# A helical minibinder against UPF0125 protein RNAN_3361

The starting design is an 82-residue helical minibinder that lies across the strands and loops of its target, the UPF0125 protein RNAN_3361 from Gammaproteobacteria.

Target sequence: MAEQITVEVAYALPERQSLLTVSVSKSATVQQIIEQSGILQQFADIDLNQQKVGIWSRPVKLTDTVKAGDRIEIYRPLIADPKDLRRRRAEKAKEEGRADKVTGGRPHEVKADSGS

Starting binder sequence: SDEEFEKLLDKEVAKKLIKKVLKGDKEAIKVLLKFVKEPEDDEVALFFQQTGLPFAKQQSLYYTFRPSKSVEEAKEFLKKIQ

Backbone model:
């Protein structure tokens, strides 16, 4: 029975990413595919009630179906505050003078390996 | 995330780069491939915000370029982005 299709599910944090390949029924919904992929166990911060999803930049609903070769993208808002970024870059420039290093921005606390 | 990447945080530079990337320009794709692999999340975010692209396209480009290992691979995936 050749009703199985291969699709991908993608998610990324600044420090790590996952691109999972899953074989699913062609009738499977986006939500079912995400759940079957195991990506929710790898990334505890994913909340499908809050996050949008898409396929190759096309927004989709969790109830939509997919085509073979599709990549389901779980969107994470990429947030930047230009003032905060400018402040942190100015603080980096001052490191040569050793003015300080603790006060002010925390551009990133390393989350390298705490898992999903 | 040095001098070269700082230029990419300028709005007009970001807009020019992304236009070339979407047209398949090899050198522009190389630049973006290097840029998105830096761990500074808010620098990448500012870049995409300043491109003016729709949110989903910003995200799809991010998920295209982060895992891509070559200009050729990125170009193939760009054909799928709508």

Every structure and every effect on binding described here is a computed prediction, not a measurement.

Binder helix 5 forms the middle of the interface, resting on the target strands that carry A12, Q17, E73 and Y75. Helix 4 follows the target loop through L78 and A80, and its acidic residues pair with target R76, R88 and R89. Helix 1 also reaches target R89, while helix 6 lies against target W56.

Each variant is compared with the template, the best design so far, which changes only when a variant outranks it.

## Helix 1 and the central helix

The mutation L9->I alters a helix 1 leucine that only grazes target L85. With it, the predicted hold of the binder on the target is essentially unchanged. The isoleucine brushes target R86 instead, and binder F5 settles against target L85 and R89. Neither isomer makes much contact, which probably explains the tolerance.

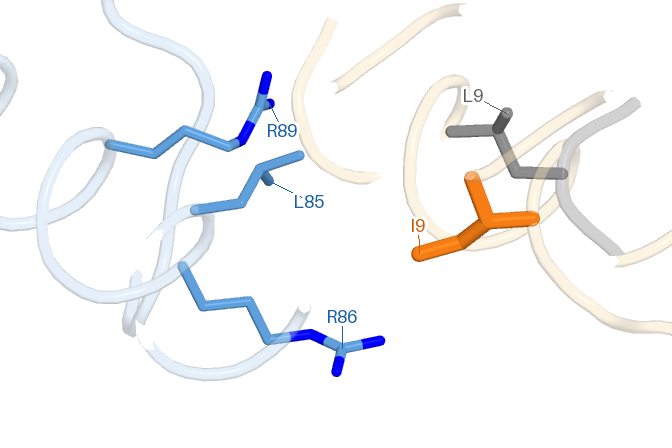
L9->I beside target L85, R86 and R89, with the old side chain gray, the new one orange and target residues blue. Dashes in these pictures mark polar contacts in a single prediction; the text counts only contacts that most of the models share.

In helix 5, Y62->Q replaces a tyrosine that rests against target L78. The complex formed with this variant is predicted to be far looser than with the template. No reliable pose emerges, so the glutamine's contacts are unknown. A plausible reading is that target L78 needs the broad face of a ring, which a flexible polar side chain cannot supply.

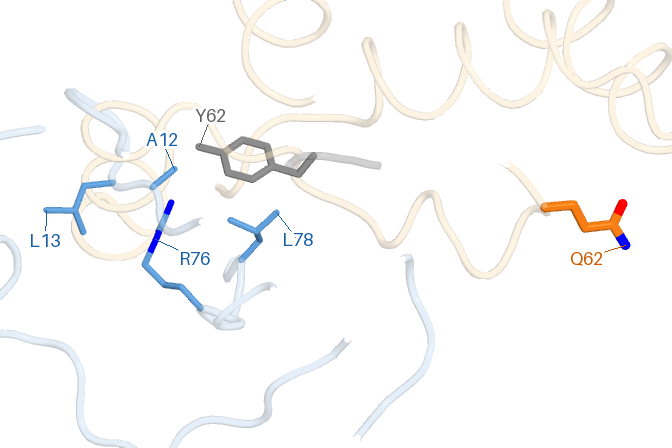
Y62->Q, laid onto the template's pose, with target A12, L13, R76 and L78.

One turn along, R66->H changes an arginine that hydrogen-bonds to target Q17 and the backbone of target L13. Introduced into the template, it produces no net change in computed binding. Histidine loses the backbone bond but keeps a bond to Q17 and lies against it, while binder T64 gains a bond to target R71. These changes may offset one another.

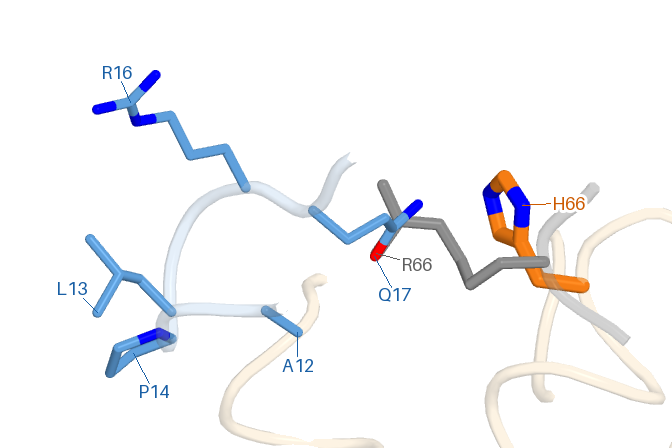
R66->H with target L13, P14 and Q17.

## The target loops at W56 and L78

The next variant combines F77->K and Q82->Y. Binder F77 lies against target W56, and the terminal Q82 hydrogen-bonds through its backbone to target W56 and S57. Set against the template, the variant shows superior predicted binding, and both mutations are carried forward.

Binder K77 still touches target W56, despite the like charge of target R71 nearby, whereas binder Y82 has no lasting contact. In helix 5, K57 gains a hydrogen bond to target S57, and S60 and T64 gain bonds to target R71. Better seating of that helix may be the benefit, but neither mutation can be credited alone.

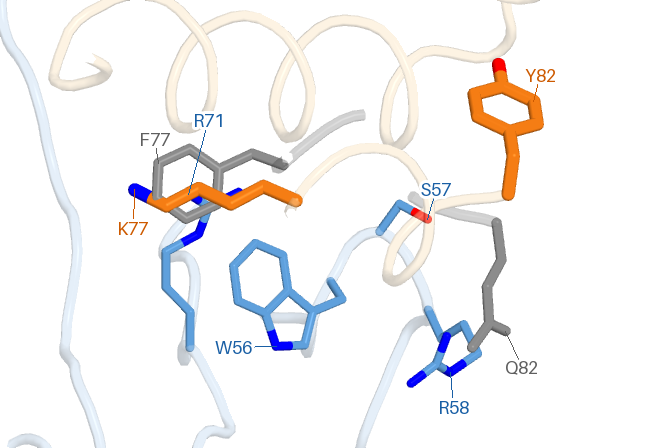
F77->K and Q82->Y with target W56, S57, R58 and R71.

In helix 4, A45->Q lengthens a residue that touches target L78. Edited this way, the binder is expected to bind about as strongly as the template. The glutamine still meets L78, the pose shifts, and binder R66 bonds to the backbone of target L13. The interface seems to accommodate the extra length without profiting from it.

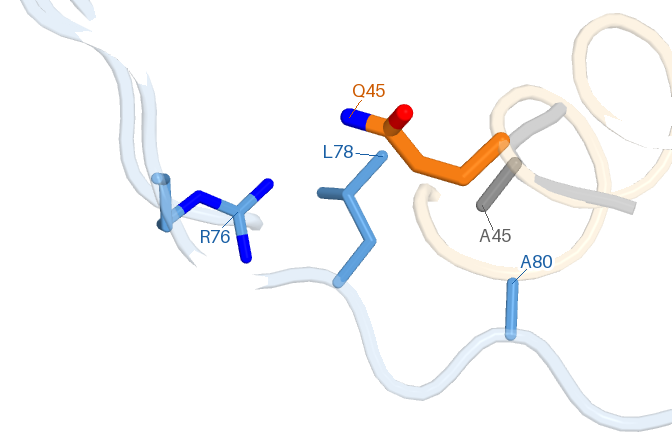
A45->Q, with the template laid onto the new pose, beside target R76, L78 and A80.

## Helix 5 across the strands

The mutation Y63->I replaces a tyrosine that contacts target A10, Y11, A12 and E73 and hydrogen-bonds to the target backbone at A12 and I74. With isoleucine, the modelled hold on the target tightens, and this variant becomes the template.

Binder I63 sits against target E73 and Y75, and the neighbouring binder Y62 now touches target A12 and bonds to target R76. The smaller side chain may let Y62 settle in. The lost hydrogen bonds may also have been worth little, since polar groups must give up water to form them.

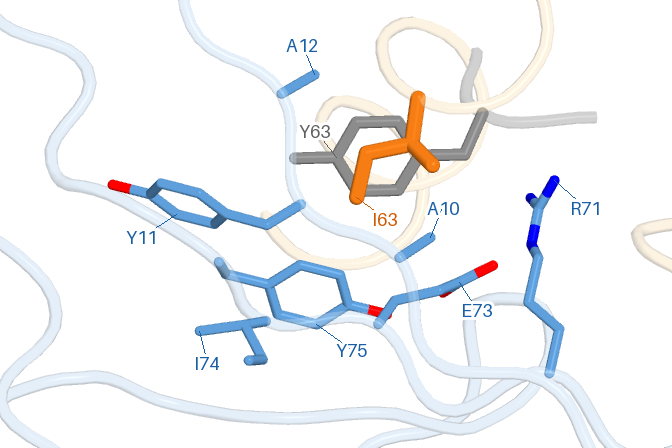
Y63->I among target A10, A12, E73, I74 and Y75.

T64->Y and K80->E come together. Binder T64 hydrogen-bonds to target R71, and binder K80 leans on target W56. The resulting complex is predicted to be far looser than with the template.

The tyrosine lies against target R71 and bonds to target E73, and the glutamate still touches W56, but binder R66 loses its bonds to the backbone of target L13 and P14. The bulky ring may displace this end of helix 5, although its effect cannot be separated from the charge reversal.

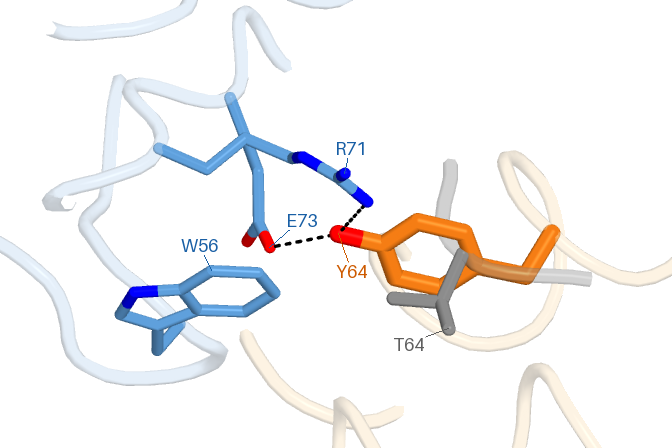
T64->Y with target W56, R71 and E73.

P67->L replaces a helix 5 proline that scarcely reaches target Q17. Introduced into the template, it produces a large gain in predicted binding and is carried forward. The leucine covers target Q17 and L19, while binder Y62 adds contact with target R76 and binder R66 with target A12. Proline lacks the amide hydrogen that helical bonding uses, so a more regular helix may matter as much as the added nonpolar surface.

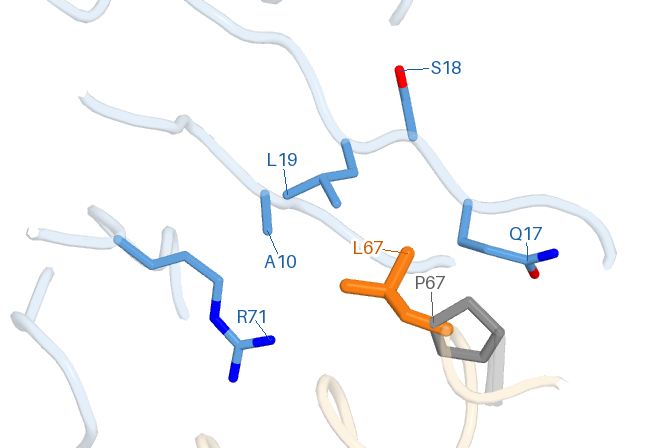
P67->L with target Q17, S18 and L19.

## The flanks and the target's L13 to L19 segment

D42->I and A56->M alter helices 4 and 5 together. Binder D42 touches target A80 and L85 and forms a salt bridge with target R88, while binder A56 fits against target P59 and Y75. Compared with the template, this variant has inferior computed binding.

The isoleucine keeps the same neighbours without the salt bridge, and the methionine additionally reaches target S57. Binder L46 parts from target L85, and binder F55 from target Y75. Lost charge pairing, crowding by the methionine, or both could be responsible.

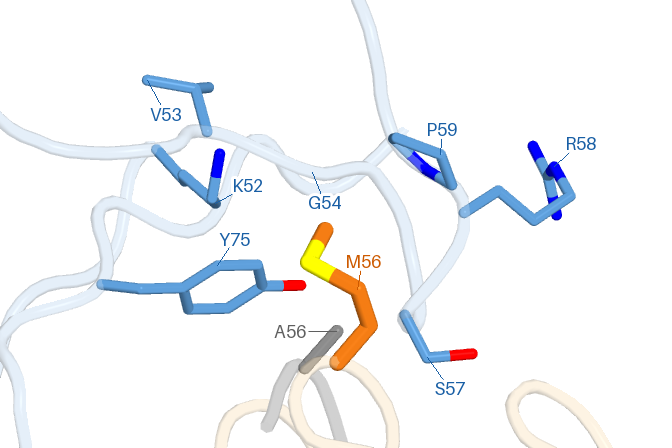
A56->M with target K52, S57, P59 and Y75.

In helix 6, I81->H changes a residue at the fringe of target W56 and S57. So edited, the binder is expected to bind about as strongly as before. The histidine and binder Y82 meet target W56 as binder K80 leaves it, which suggests an even exchange around the tryptophan.

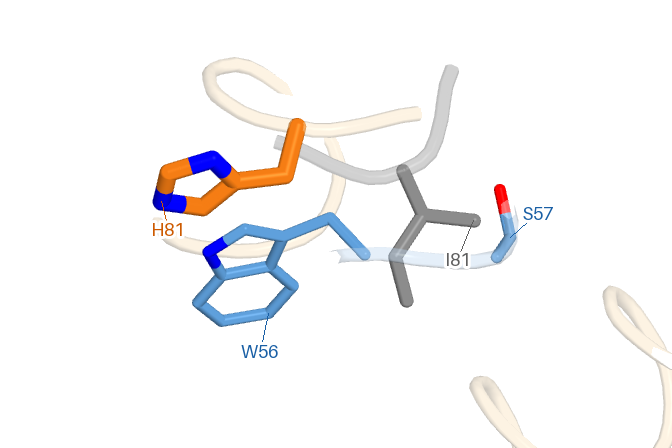
I81->H beside target W56 and S57.

R66->Y replaces an arginine that now touches target A12 and P14 and hydrogen-bonds to target Q17 and the target backbone at L13 and P14. With tyrosine, the predicted hold loosens greatly. The bonds to P14 and Q17 survive, but the L13 bond and A12 contact disappear, and binder Y62 no longer rests against target R76.

Histidine also lacks the L13 bond, at no evident cost on the starting design. The larger rigid ring may therefore be the problem, or the present template may depend more on arginine.

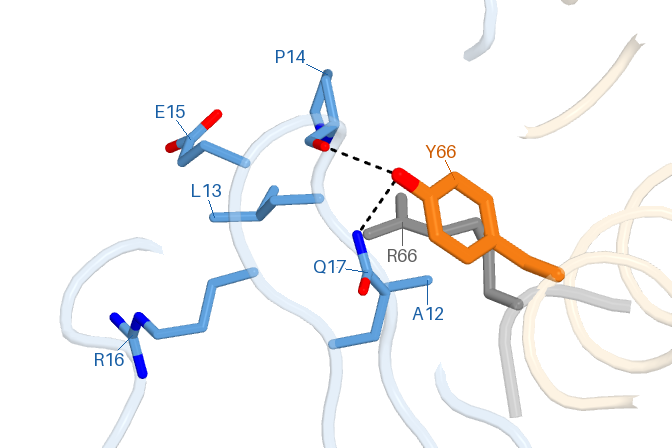
R66->Y with target A12, L13, P14 and Q17.

I81->V trims the binder isoleucine that skims target W56 and S57. The modelled complex is likely no different in strength from the template's. Valine touches W56, and its backbone bonds to S57. Together with the histidine variant, this suggests a permissive edge position.

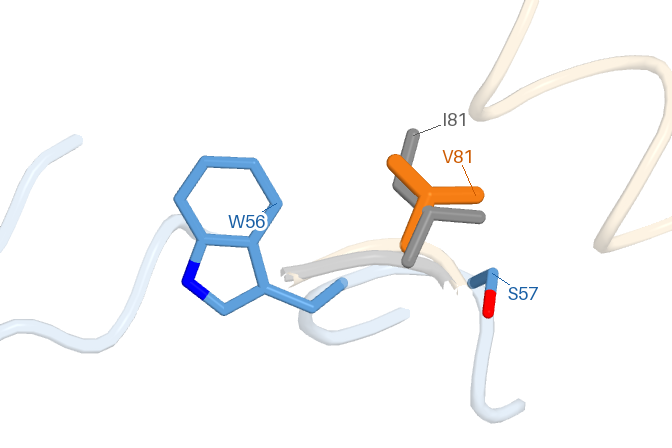
I81->V beside target W56 and S57.

L67->N puts a polar residue in place of the leucine lying on target Q17 and L19. In the template, it produces no net change in predicted binding. Asparagine retains only the L19 contact. Because two such different side chains serve about equally, the earlier gain at this position probably owes more to removing proline than to adding leucine.

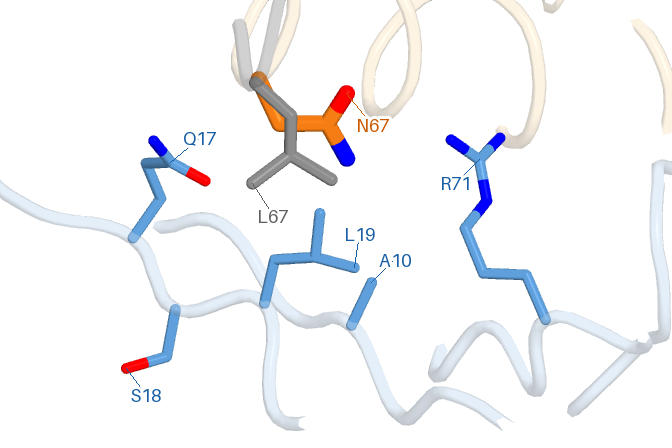
L67->N with target Q17, S18 and L19.

L46->M exchanges the helix 4 leucine that contacts target P82 and L85. Set against the template, the variant is indistinguishable in computed binding. Methionine meets the same two residues, so either nonpolar side chain appears to suit this patch.

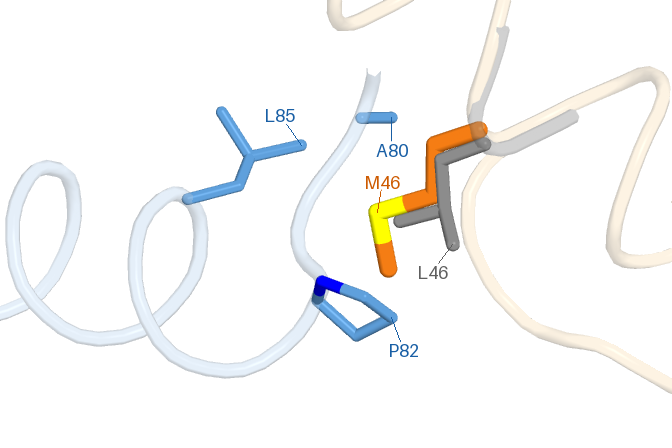
L46->M with target A80, P82 and L85.

## Polar contacts of helices 5 and 6

T64->D is paired with R66->V. Binder T64 bonds to target R71, while binder R66 bonds to target L13, P14 and Q17. With both mutations, the binder is expected to bind less strongly.

The aspartate forms a salt bridge with target R71, but the valine merely touches target Q17, its side chain unable to hydrogen-bond. Losing the arginine's network plausibly outweighs the new charge pair, though neither mutation is tested alone.

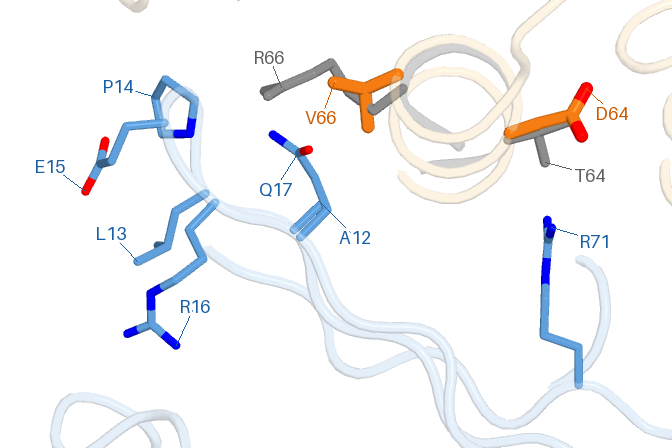
T64->D and R66->V with target L13, P14, Q17 and R71.

K57->R changes a binder lysine that touches and hydrogen-bonds to target S57. With arginine, the modelled hold is about the same. The bond disappears and only a glancing contact remains, suggesting that this interaction contributes little.

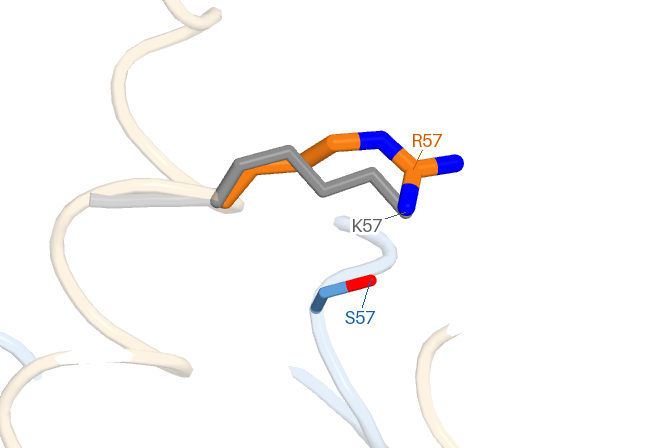
Binder K57->R beside target S57.

K57->L removes the charge from that same partner of target S57. The complex is predicted to be about as tight as with the template. Leucine also hardly reaches the serine, so neither charge nor hydrogen bonding seems necessary here.

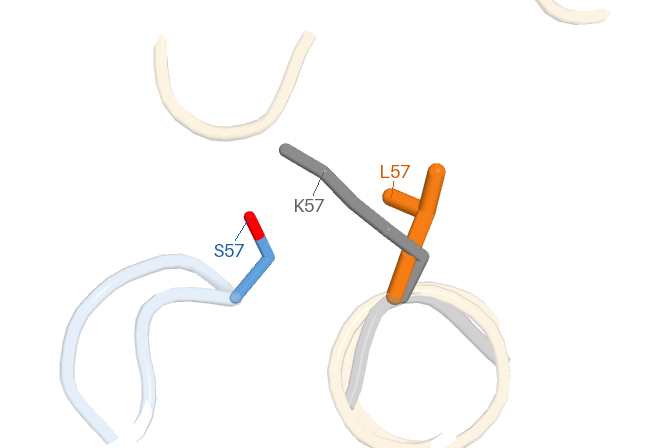
Binder K57->L beside target S57.

K80->R replaces a helix 6 lysine resting on target W56. Introduced into the template, it leaves computed binding essentially unchanged. Arginine keeps that contact and bonds to the backbone of target G69, while binder Y62 loses contact with target A12. The added bond may be too peripheral to matter.

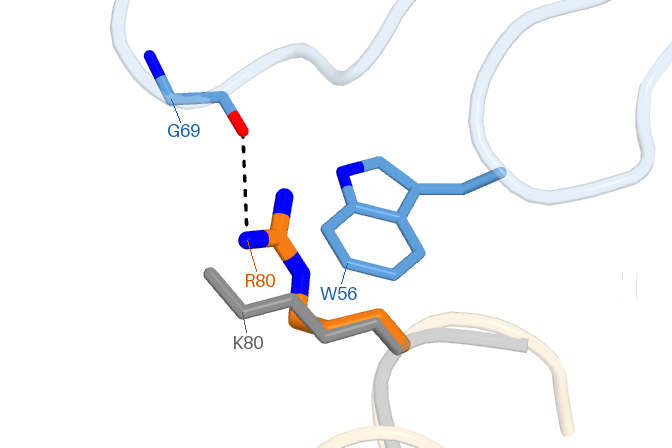
K80->R with target W56 and G69.

## The whole interface

The best design overall carries Y63->I, P67->L, F77->K and Q82->Y. Its interface is confidently modelled, and its predicted binding ranks far above that of the starting design.

Final binder sequence: SDEEFEKLLDKEVAKKLIKKVLKGDKEAIKVLLKFVKEPEDDEVALFFQQTGLPFAKQQSLYITFRLSKSVEEAKEKLKKIY

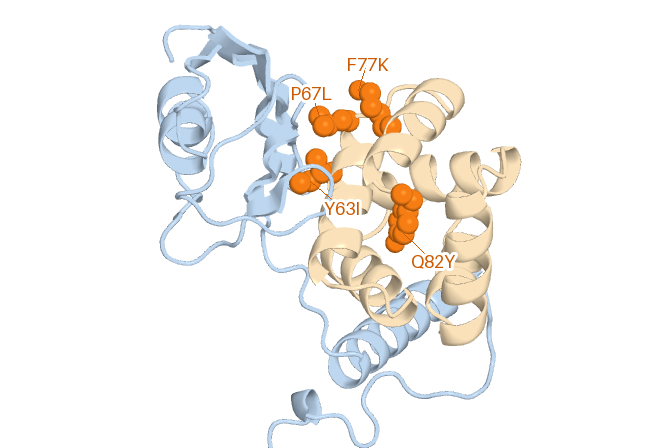
The final complex, with the target pale blue, the binder pale orange and side chains that differ from the start as orange spheres.

The predictions favor a binder whose helix 5 sits closely on the target's strands. On that helix, they favor tyrosine over glutamine at 62, against target L78, and compact isoleucine over tyrosine at 63, against target E73 and Y75. Arginine suits position 66, where it reaches the target backbone; histidine is tolerated in the starting design, but tyrosine is costly in the final one. Position 67 accepts leucine or asparagine, and proline is best avoided.

Around this centre, the favored design keeps acidic binder residues at 6 and 41 to 43 facing the target's arginines, and leucine or methionine serves at binder position 46. Binder K77 and Y82 are favored as a pair, while binder positions 9, 45, 57 and 81 tolerate the substitutions tried, and 80 accepts arginine. The predictions disfavor D42->I with A56->M, T64->D with R66->V, and especially T64->Y with K80->E. The cautious choice is therefore to keep binder positions 56 and 64 small and to preserve the charges at 42, 66 and 80.